Scientist: How does a small binder cover a helical surface where exposed hydrophobic side chains lie among both acids and arginines? That is the problem posed by this site on RelE, an addiction module toxin from Coriobacteriaceae.

The target sequence is: MAYKLEILESARRDEEDIVRYLARDAGSPAAALKFMDELDARAHSIQLSPFSRPLCLDASLAEAGYRSFAIMSYVVLYLVKEDTVYIARIFHQRQDYAGYVYVDESN

The starting minibinder, 66 residues long, is: NEEENGDNFTEEQKEEVIAAMKKFIEKVVPSKKDQEILTEIFKKIVEKEGATKAVALHMEVLAPYL

Modelled complex:
Amino acid sequence: MAYKLEILESARRDEEDIVRYLARDAGSPAAALKFMDELDARAHSIQLSPFSRPLCLDASLAEAGYRSFAIMSYVVLYLVKEDTVYIARIFHQRQDYAGYVYVDESN
Amino acid sequence: NEEENGDNFTEEQKEEVIAAMKKFIEKVVPSKKDQEILTEIFKKIVEKEGATKAVALHMEVLAPYL
Repeated sequence: MAYKLEILESARRDEEDIVRYLARDAGSPAAALKFMDELDARAHSIQLSPFSRPLCLDASLAEAGYRSFAIMSYVVLYLVKEDTVYIARIFHQRQDYAGYVYVDESN
Repeated sequence: NEEENGDNFTEEQKEEVIAAMKKFIEKVVPSKKDQEILTEIFKKIVEKEGATKAVALHMEVLAPYL
């Protein structure tokens, strides 16, 4: 059975923020375009093989079923439920992103 | 019918918005290479999220040139 791909609005906003940062604030339209192209290609690859990536290293994210892949300096969080891959969030790899998705500091 | 054939109108509207944004980028962005890249980014966002969101984002992206 083929998986559906759904990009959640939170991830679309994250993508827009990253494109704006790269193109405007970092002054690199080329990096912004590269990010968009790599995201599209990798999301398609995940759609074909959703479990090929390990669960997140963060225990709380892993317990919730989150998996991840990297694009440039960014980490894309996704979740597989039933027949659908949900692209949920995109964070910079240096962020403590577990606090923005789930879980308090005690985990 | 024309409503079900709205894909042609939608594609035409996208082409018109892309052409208008391309002209705007050419007026305000000095580098020809950056003009091409910013236009391609715009096209991709129009395809993924629609013209309204694409214009809104590009007004922010282009702010330094204005």

Colleague: The binder meets the site with its second and third helices. Every structure here, and every gain, loss or lack of change, is a computational estimate rather than a measurement. Each design makes swaps in the template, meaning the best binder so far, and is compared with it. Residues are the binder's unless I assign them to the target.

Scientist: What does Pro64→Ser do in helix 3?

Colleague: It ranks worse. Proline rests against target Arg24, whereas serine hardly reaches it, so the ring probably supplies useful contact surface.

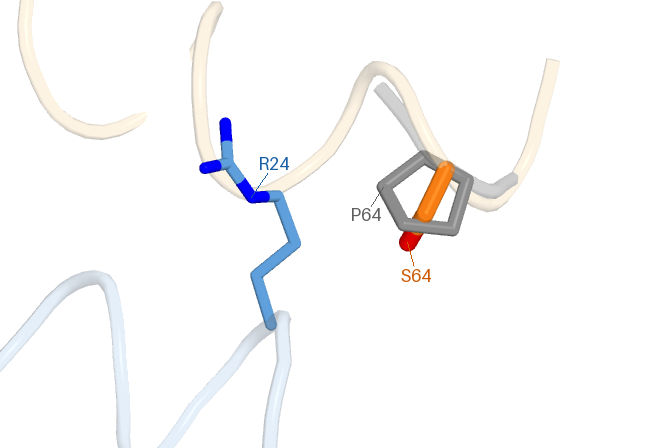
Pro64→Ser beside target Arg24, with the old side chain gray, the new one orange and the target residue blue. Dashes in these pictures mark polar contacts in a single prediction; some don't hold up in repeat predictions, and the text doesn't count them.

Scientist: And Lys48→Arg + Lys53→Phe, in helices 2 and 3 respectively?

Colleague: Predicted binding is reduced. Arg48 keeps the salt bridges to target Glu15 and Asp40, and adds packing and a backbone hydrogen bond at target Met36. Phe53, however, gives up the bridge to target Glu9 and only grazes target Glu16. That loss may be the cost, but the swaps cannot be judged separately.

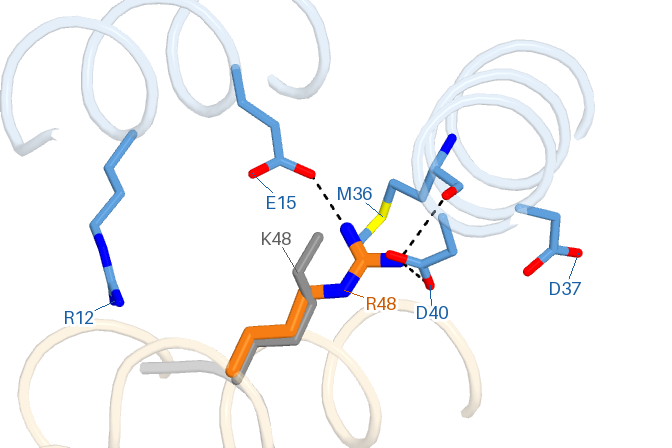
Lys48→Arg with target Glu15, Met36 and Asp40.

Scientist: What about Glu60→Asn in helix 3?

Colleague: This design ranks lower. Asparagine still lies against target Arg20 and hydrogen-bonds to target Arg24, but being neutral, it loses glutamate's salt bridge to Arg20. New contacts elsewhere, including a bridge from Glu49 to target Arg12, apparently do not compensate.

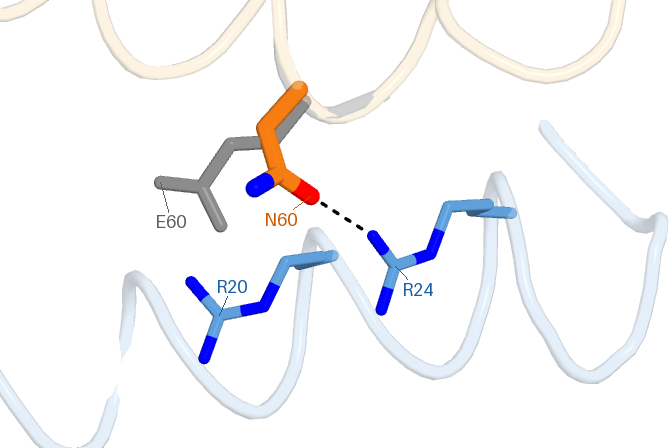
Glu60→Asn with target Arg20 and Arg24.

Scientist: How does Lys44→His + Lys53→Arg fare?

Colleague: It ranks far worse. In helix 2, Lys44 touches target Leu33 and pairs with target Asp37; histidine instead touches target Met36 and hydrogen-bonds to target Asp40. Arg53 keeps the bridge to target Glu9 and adds one to target Glu16. Since histidine is mostly uncharged, I suspect the lost charge at 44, though either swap could contribute.

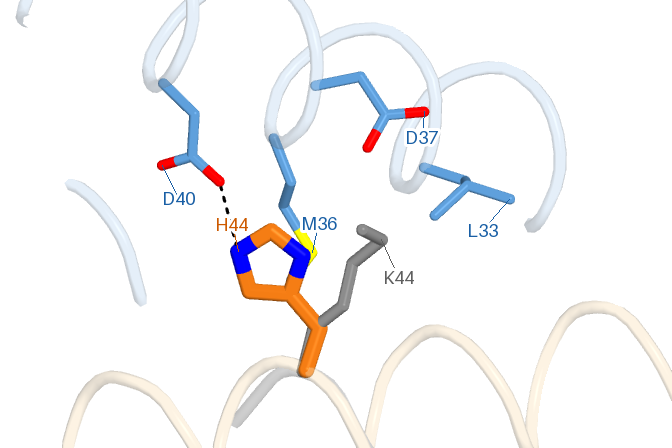
Lys44→His with target Leu33, Met36, Asp37 and Asp40.

Scientist: What happens with Lys44→Tyr + Leu57→Glu?

Colleague: It is expected to be a far weaker binder, and has no reliable placement on the target. Tyrosine removes the charge that pairs with target Asp37, while glutamate puts an acid where Leu57, in helix 3, meets target Glu16. Both plausibly suit this acidic stretch poorly.

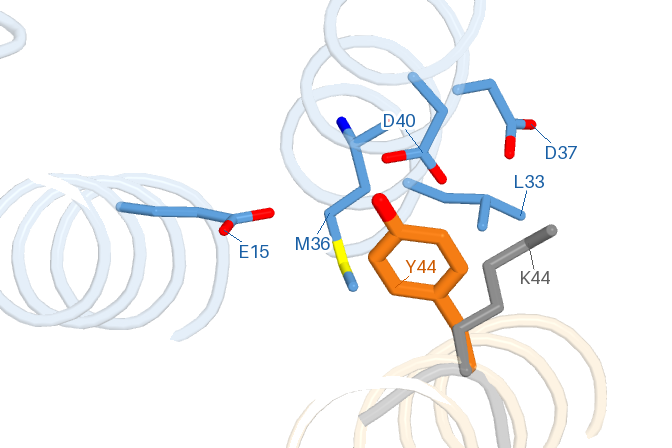
Lys44→Tyr laid onto the template's pose, with target Leu33, Asp37 and Asp40.

Scientist: And Ile37→Leu + Glu40→Arg, both in helix 2?

Colleague: Predicted binding is improved, and both swaps enter the template. Leu37 keeps isoleucine's contacts with target Pro29 and Ala30 but leaves target Leu33, which position 40 touches before and after. Lys44 shifts away from that leucine and gains a bridge to target Asp40, while Leu57 gains contact with target Arg20. Replacing an acid with a base may suit the target's nearby aspartates, but Arg40 forms no salt bridge to them, and neither swap can take sole credit.

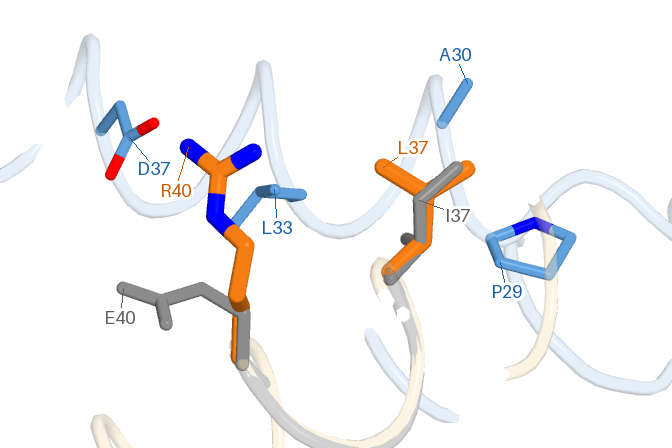
Ile37→Leu + Glu40→Arg with target Pro29, Ala30, Leu33 and Asp37.

Scientist: On that template, what does Lys44→Leu + Glu60→Tyr do?

Colleague: It ranks far lower, and the binder sits differently. In the template, Lys44 bridges to target Asp37 and Asp40, and Glu60 to target Arg20 and Arg24. Leu44 has no lasting contact, and Tyr60 lies against target Ile7 and Arg12. Those charge pairs may help set the binder's orientation.

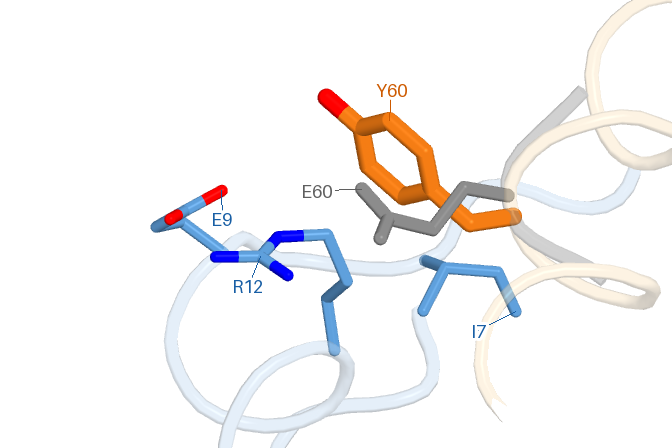
Glu60→Tyr with target Ile7, Glu9 and Arg12, the template laid onto the new pose.

Scientist: What about Val17→Ile in helix 1?

Colleague: Predicted binding is essentially unchanged, so the template keeps valine. Neither side chain makes consistent contact with the target, which probably explains why the extra carbon matters little.

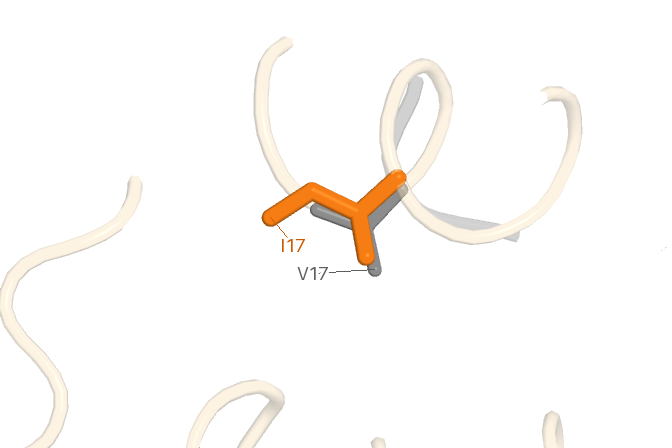
Val17→Ile, with no target residue near enough to draw.

Scientist: And Lys53→Leu + Val61→Ile in helix 3?

Colleague: That design ranks far worse, with no dependable bound arrangement. Leucine cannot replace lysine's salt bridge to target Glu9, and isoleucine adds bulk where valine meets target Ala23. Lost charge or crowding could be responsible.

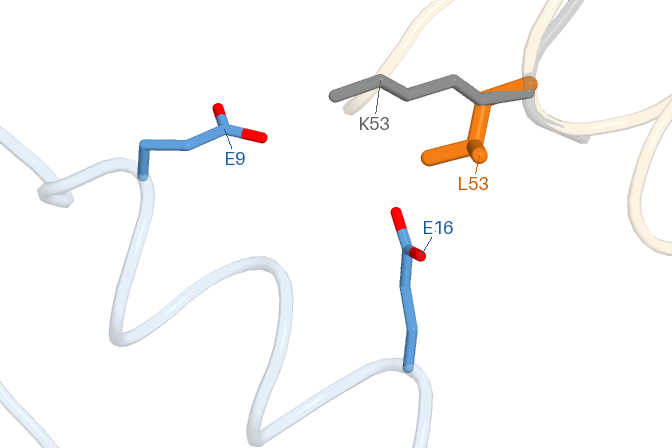
Lys53→Leu laid onto the template's pose, with target Glu9 and Glu16.

Scientist: How does Leu38→Val + Glu49→Pro fare in helix 2?

Colleague: Predicted binding is greatly reduced, and the binder's position is uncertain. Glu49 sits near target Glu15 and Glu16, so removing its charge might seem helpful, but proline lacks the backbone hydrogen-bond donor a helix uses. Valine also shortens the side chain that meets target Pro29. Either could outweigh any relief from repulsion.

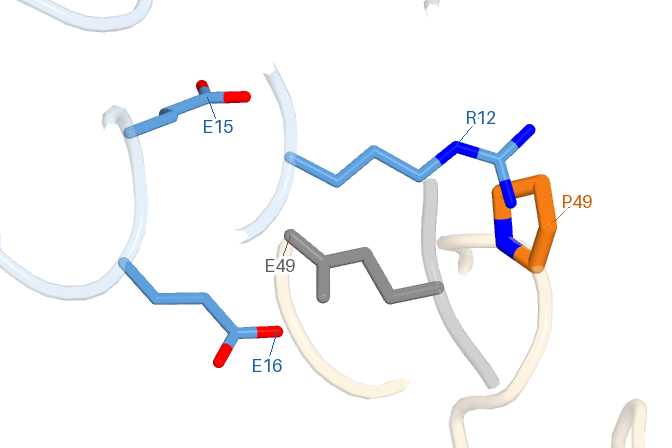
Glu49→Pro laid onto the template's pose, with target Arg12, Glu15 and Glu16.

Scientist: What does Glu60→Ala do?

Colleague: It ranks lower. Alanine loses the bridges to target Arg20 and Arg24 and scarcely reaches either. As with asparagine, a neutral residue seems a poor substitute for the acid.

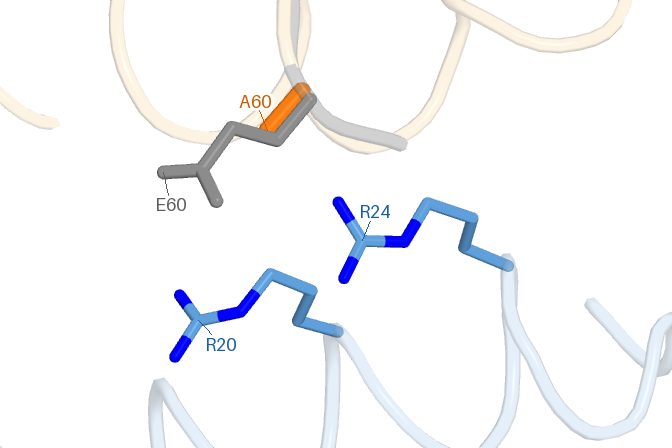
Glu60→Ala with target Arg20 and Arg24.

Scientist: And Leu38→Met + Pro64→Tyr?

Colleague: This is expected to be a much weaker binder. Leu38 meets target Pro29 and Pro64 meets target Arg24 in the template. A flexible methionine and a bulky tyrosine may fit those spots badly, but no trustworthy pose emerges to show how.

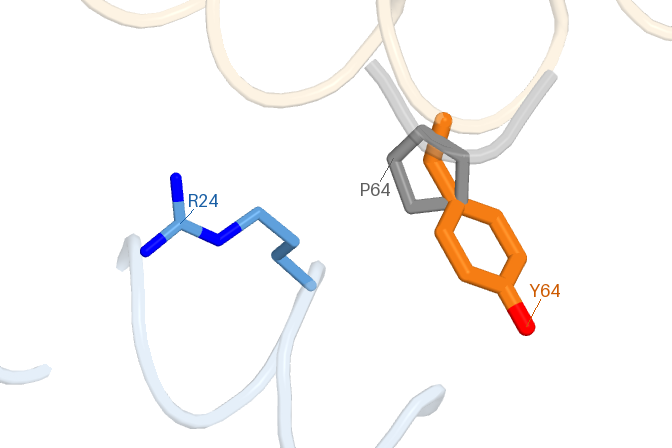
Pro64→Tyr with target Arg24.

Scientist: What about Asp34→His in helix 2?

Colleague: It ranks far worse. Aspartate only brushes target Pro29, whereas histidine, in a different binding pose, lies against target Met36 and Asp37 and hydrogen-bonds to target Asp40. The slight original contact does not explain so large a drop.

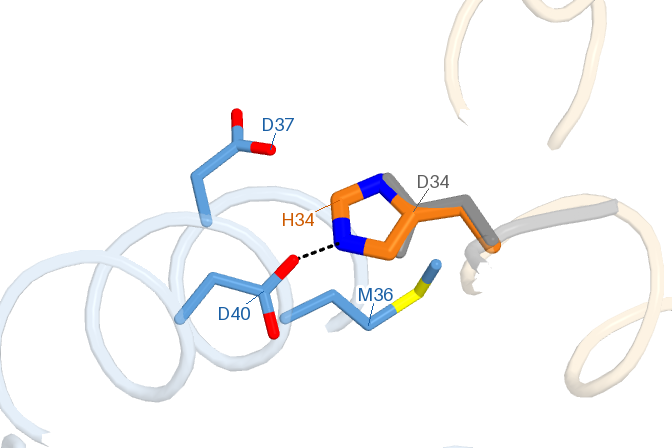
Asp34→His with target Met36, Asp37 and Asp40, the template laid onto the new pose.

Scientist: What happens with Glu60→Lys?

Colleague: Predicted binding is sharply reduced. Lysine still touches target Arg20, and its backbone hydrogen-bonds to target Arg24, but the salt bridges give way to neighbouring positive charges. Repulsion would explain why reversing this charge costs more than neutralizing it.

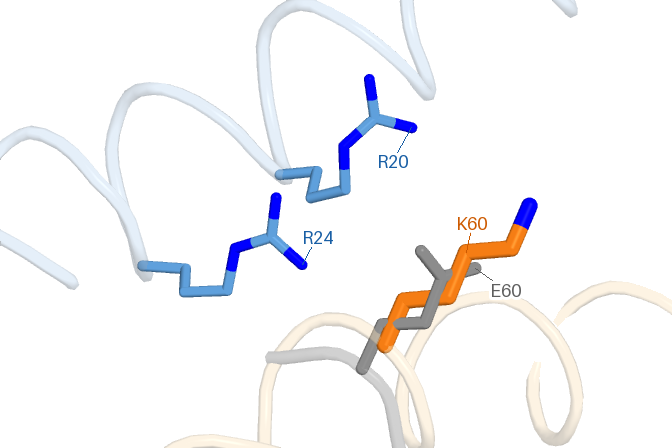
Glu60→Lys with target Arg20 and Arg24.

Scientist: And Leu38→Gln?

Colleague: The design ranks worse. Leucine nestles against target Pro29, while glutamine makes only glancing contact. The nonpolar ring probably favors a hydrophobic partner over an amide.

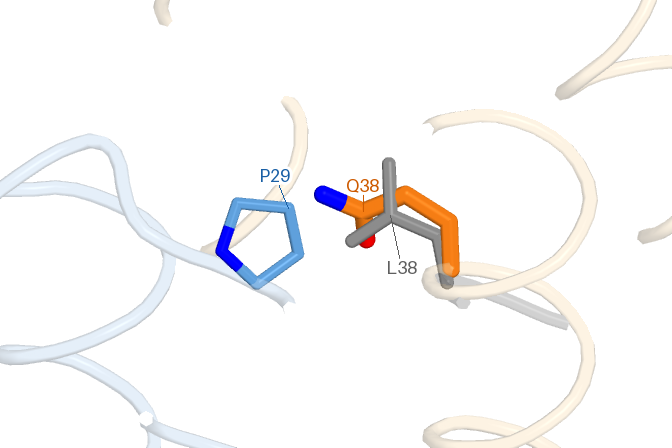
Leu38→Gln with target Pro29.

Scientist: How does Lys44→Gly fare?

Colleague: It ranks far lower, with no convincing placement. Glycine removes the chain that lies along target Met36 and the charge that pairs with target Asp37 and Asp40. This swap isolates position 44 as important, although glycine may also loosen the helix.

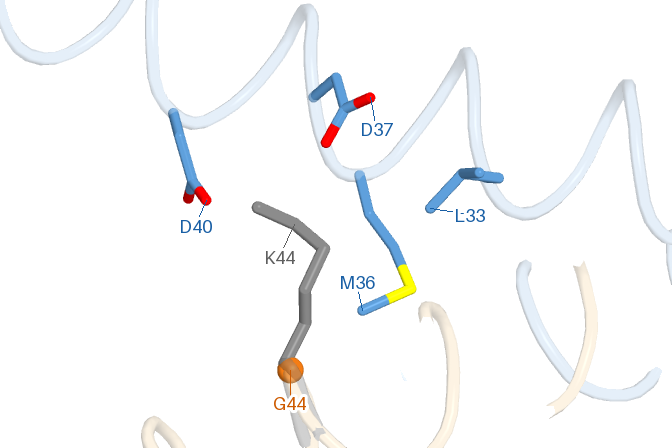
Lys44→Gly with target Leu33, Met36, Asp37 and Asp40.

Scientist: What about Lys44→Arg + Lys48→Tyr?

Colleague: It is expected to be a weaker binder. Arg44 preserves the bridges to the target's aspartates and adds a hydrogen bond to the backbone of target Met36. Tyr48 touches target Arg12 and hydrogen-bonds to target Asp40, but loses lysine's bridges to target Glu15 and Asp40. The missing charge at 48 is the likelier cause, though it is not isolated.

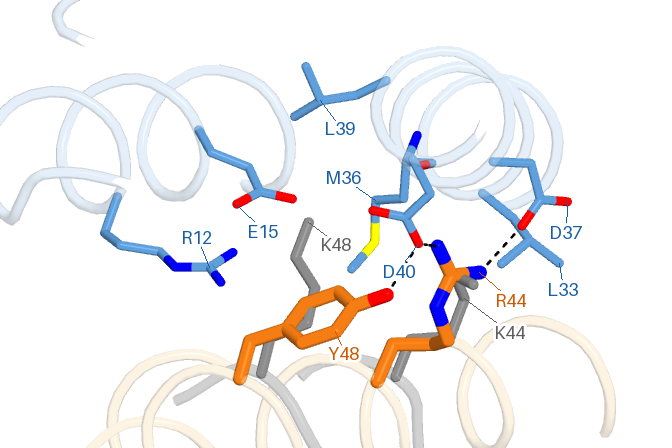
Lys44→Arg + Lys48→Tyr with target Arg12, Glu15, Met36, Asp37 and Asp40.

Scientist: And Ile45→Asn + Pro64→Gln?

Colleague: That ranks far worse, and how it would sit is unclear. Ile45, in helix 2, just reaches target Met36, so asparagine would put a polar group beside a hydrophobic one. Glutamine removes the ring that meets target Arg24. Both changes may contribute.

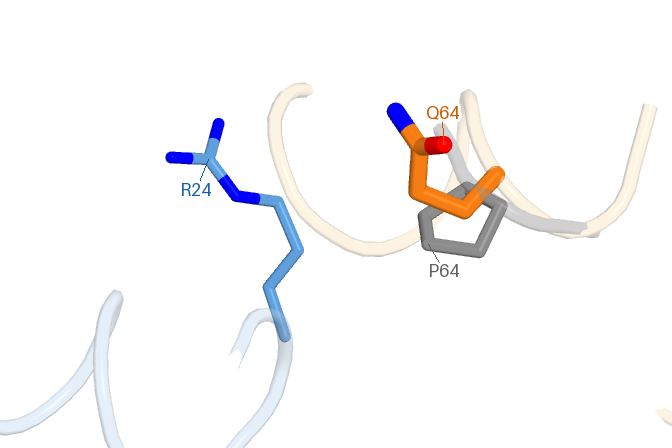
Pro64→Gln laid onto the template's pose, with target Arg24.

Scientist: What does Ile45→Met do?

Colleague: It is expected to be a stronger binder, and becomes the template. Where isoleucine only skims target Met36, methionine packs against target Glu16, Val19 and Met36. Its longer, unbranched chain appears to fill space that isoleucine cannot reach.

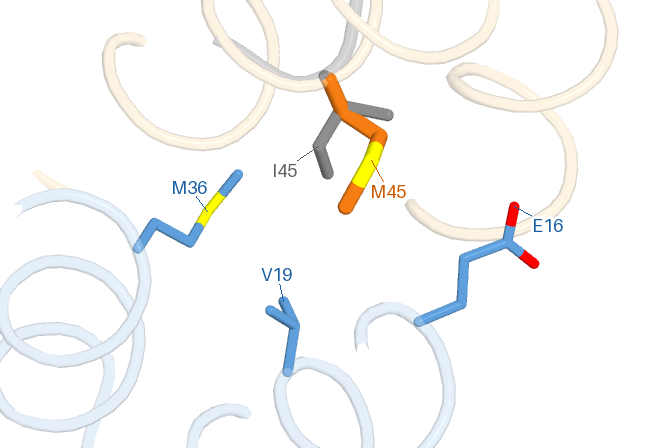
Ile45→Met with target Glu16, Val19 and Met36.

Scientist: Which design is best overall?

Colleague: The one carrying Ile37→Leu + Glu40→Arg + Ile45→Met. It ranks far better than the start, and its interface is predicted with confidence.

Its sequence is: NEEENGDNFTEEQKEEVIAAMKKFIEKVVPSKKDQELLTRIFKKMVEKEGATKAVALHMEVLAPYL

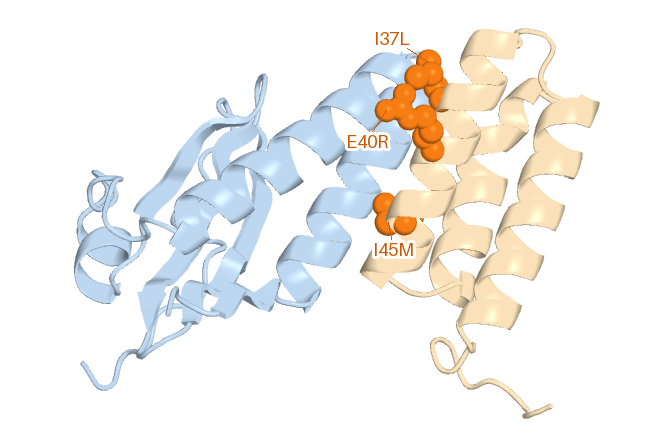
The final complex, with the target pale blue, the binder pale orange and the side chains that differ from the start as orange spheres.

Scientist: So what does this target want from a binder?

Colleague: The predictions favor hydrophobic packing bordered by matched charges. Along helix 2, Leu37, Leu38 and Ile41 together cover target Pro29, Ala30, Leu33 and Met36, with Arg40 also against Leu33. Position 45 does best with methionine's long, flexible, nonpolar chain, which reaches target Val19.

They also favor positive side chains at 44, facing target Asp37 and Asp40, at 48, facing target Glu15 and Asp40, and at 53, facing target Glu9, though the evidence for 48 and 53 comes only from paired swaps. Position 60 calls for an acid against target Arg20 and Arg24, flanked by nonpolar packing from Leu57, Val61 and Pro64.

The predictions argue against stripping those charges, especially reversing the one at 60, and against glycine at 44, glutamine at 38 or replacing Pro64. They also favor keeping aspartate over histidine at 34, even though it hardly touches the target.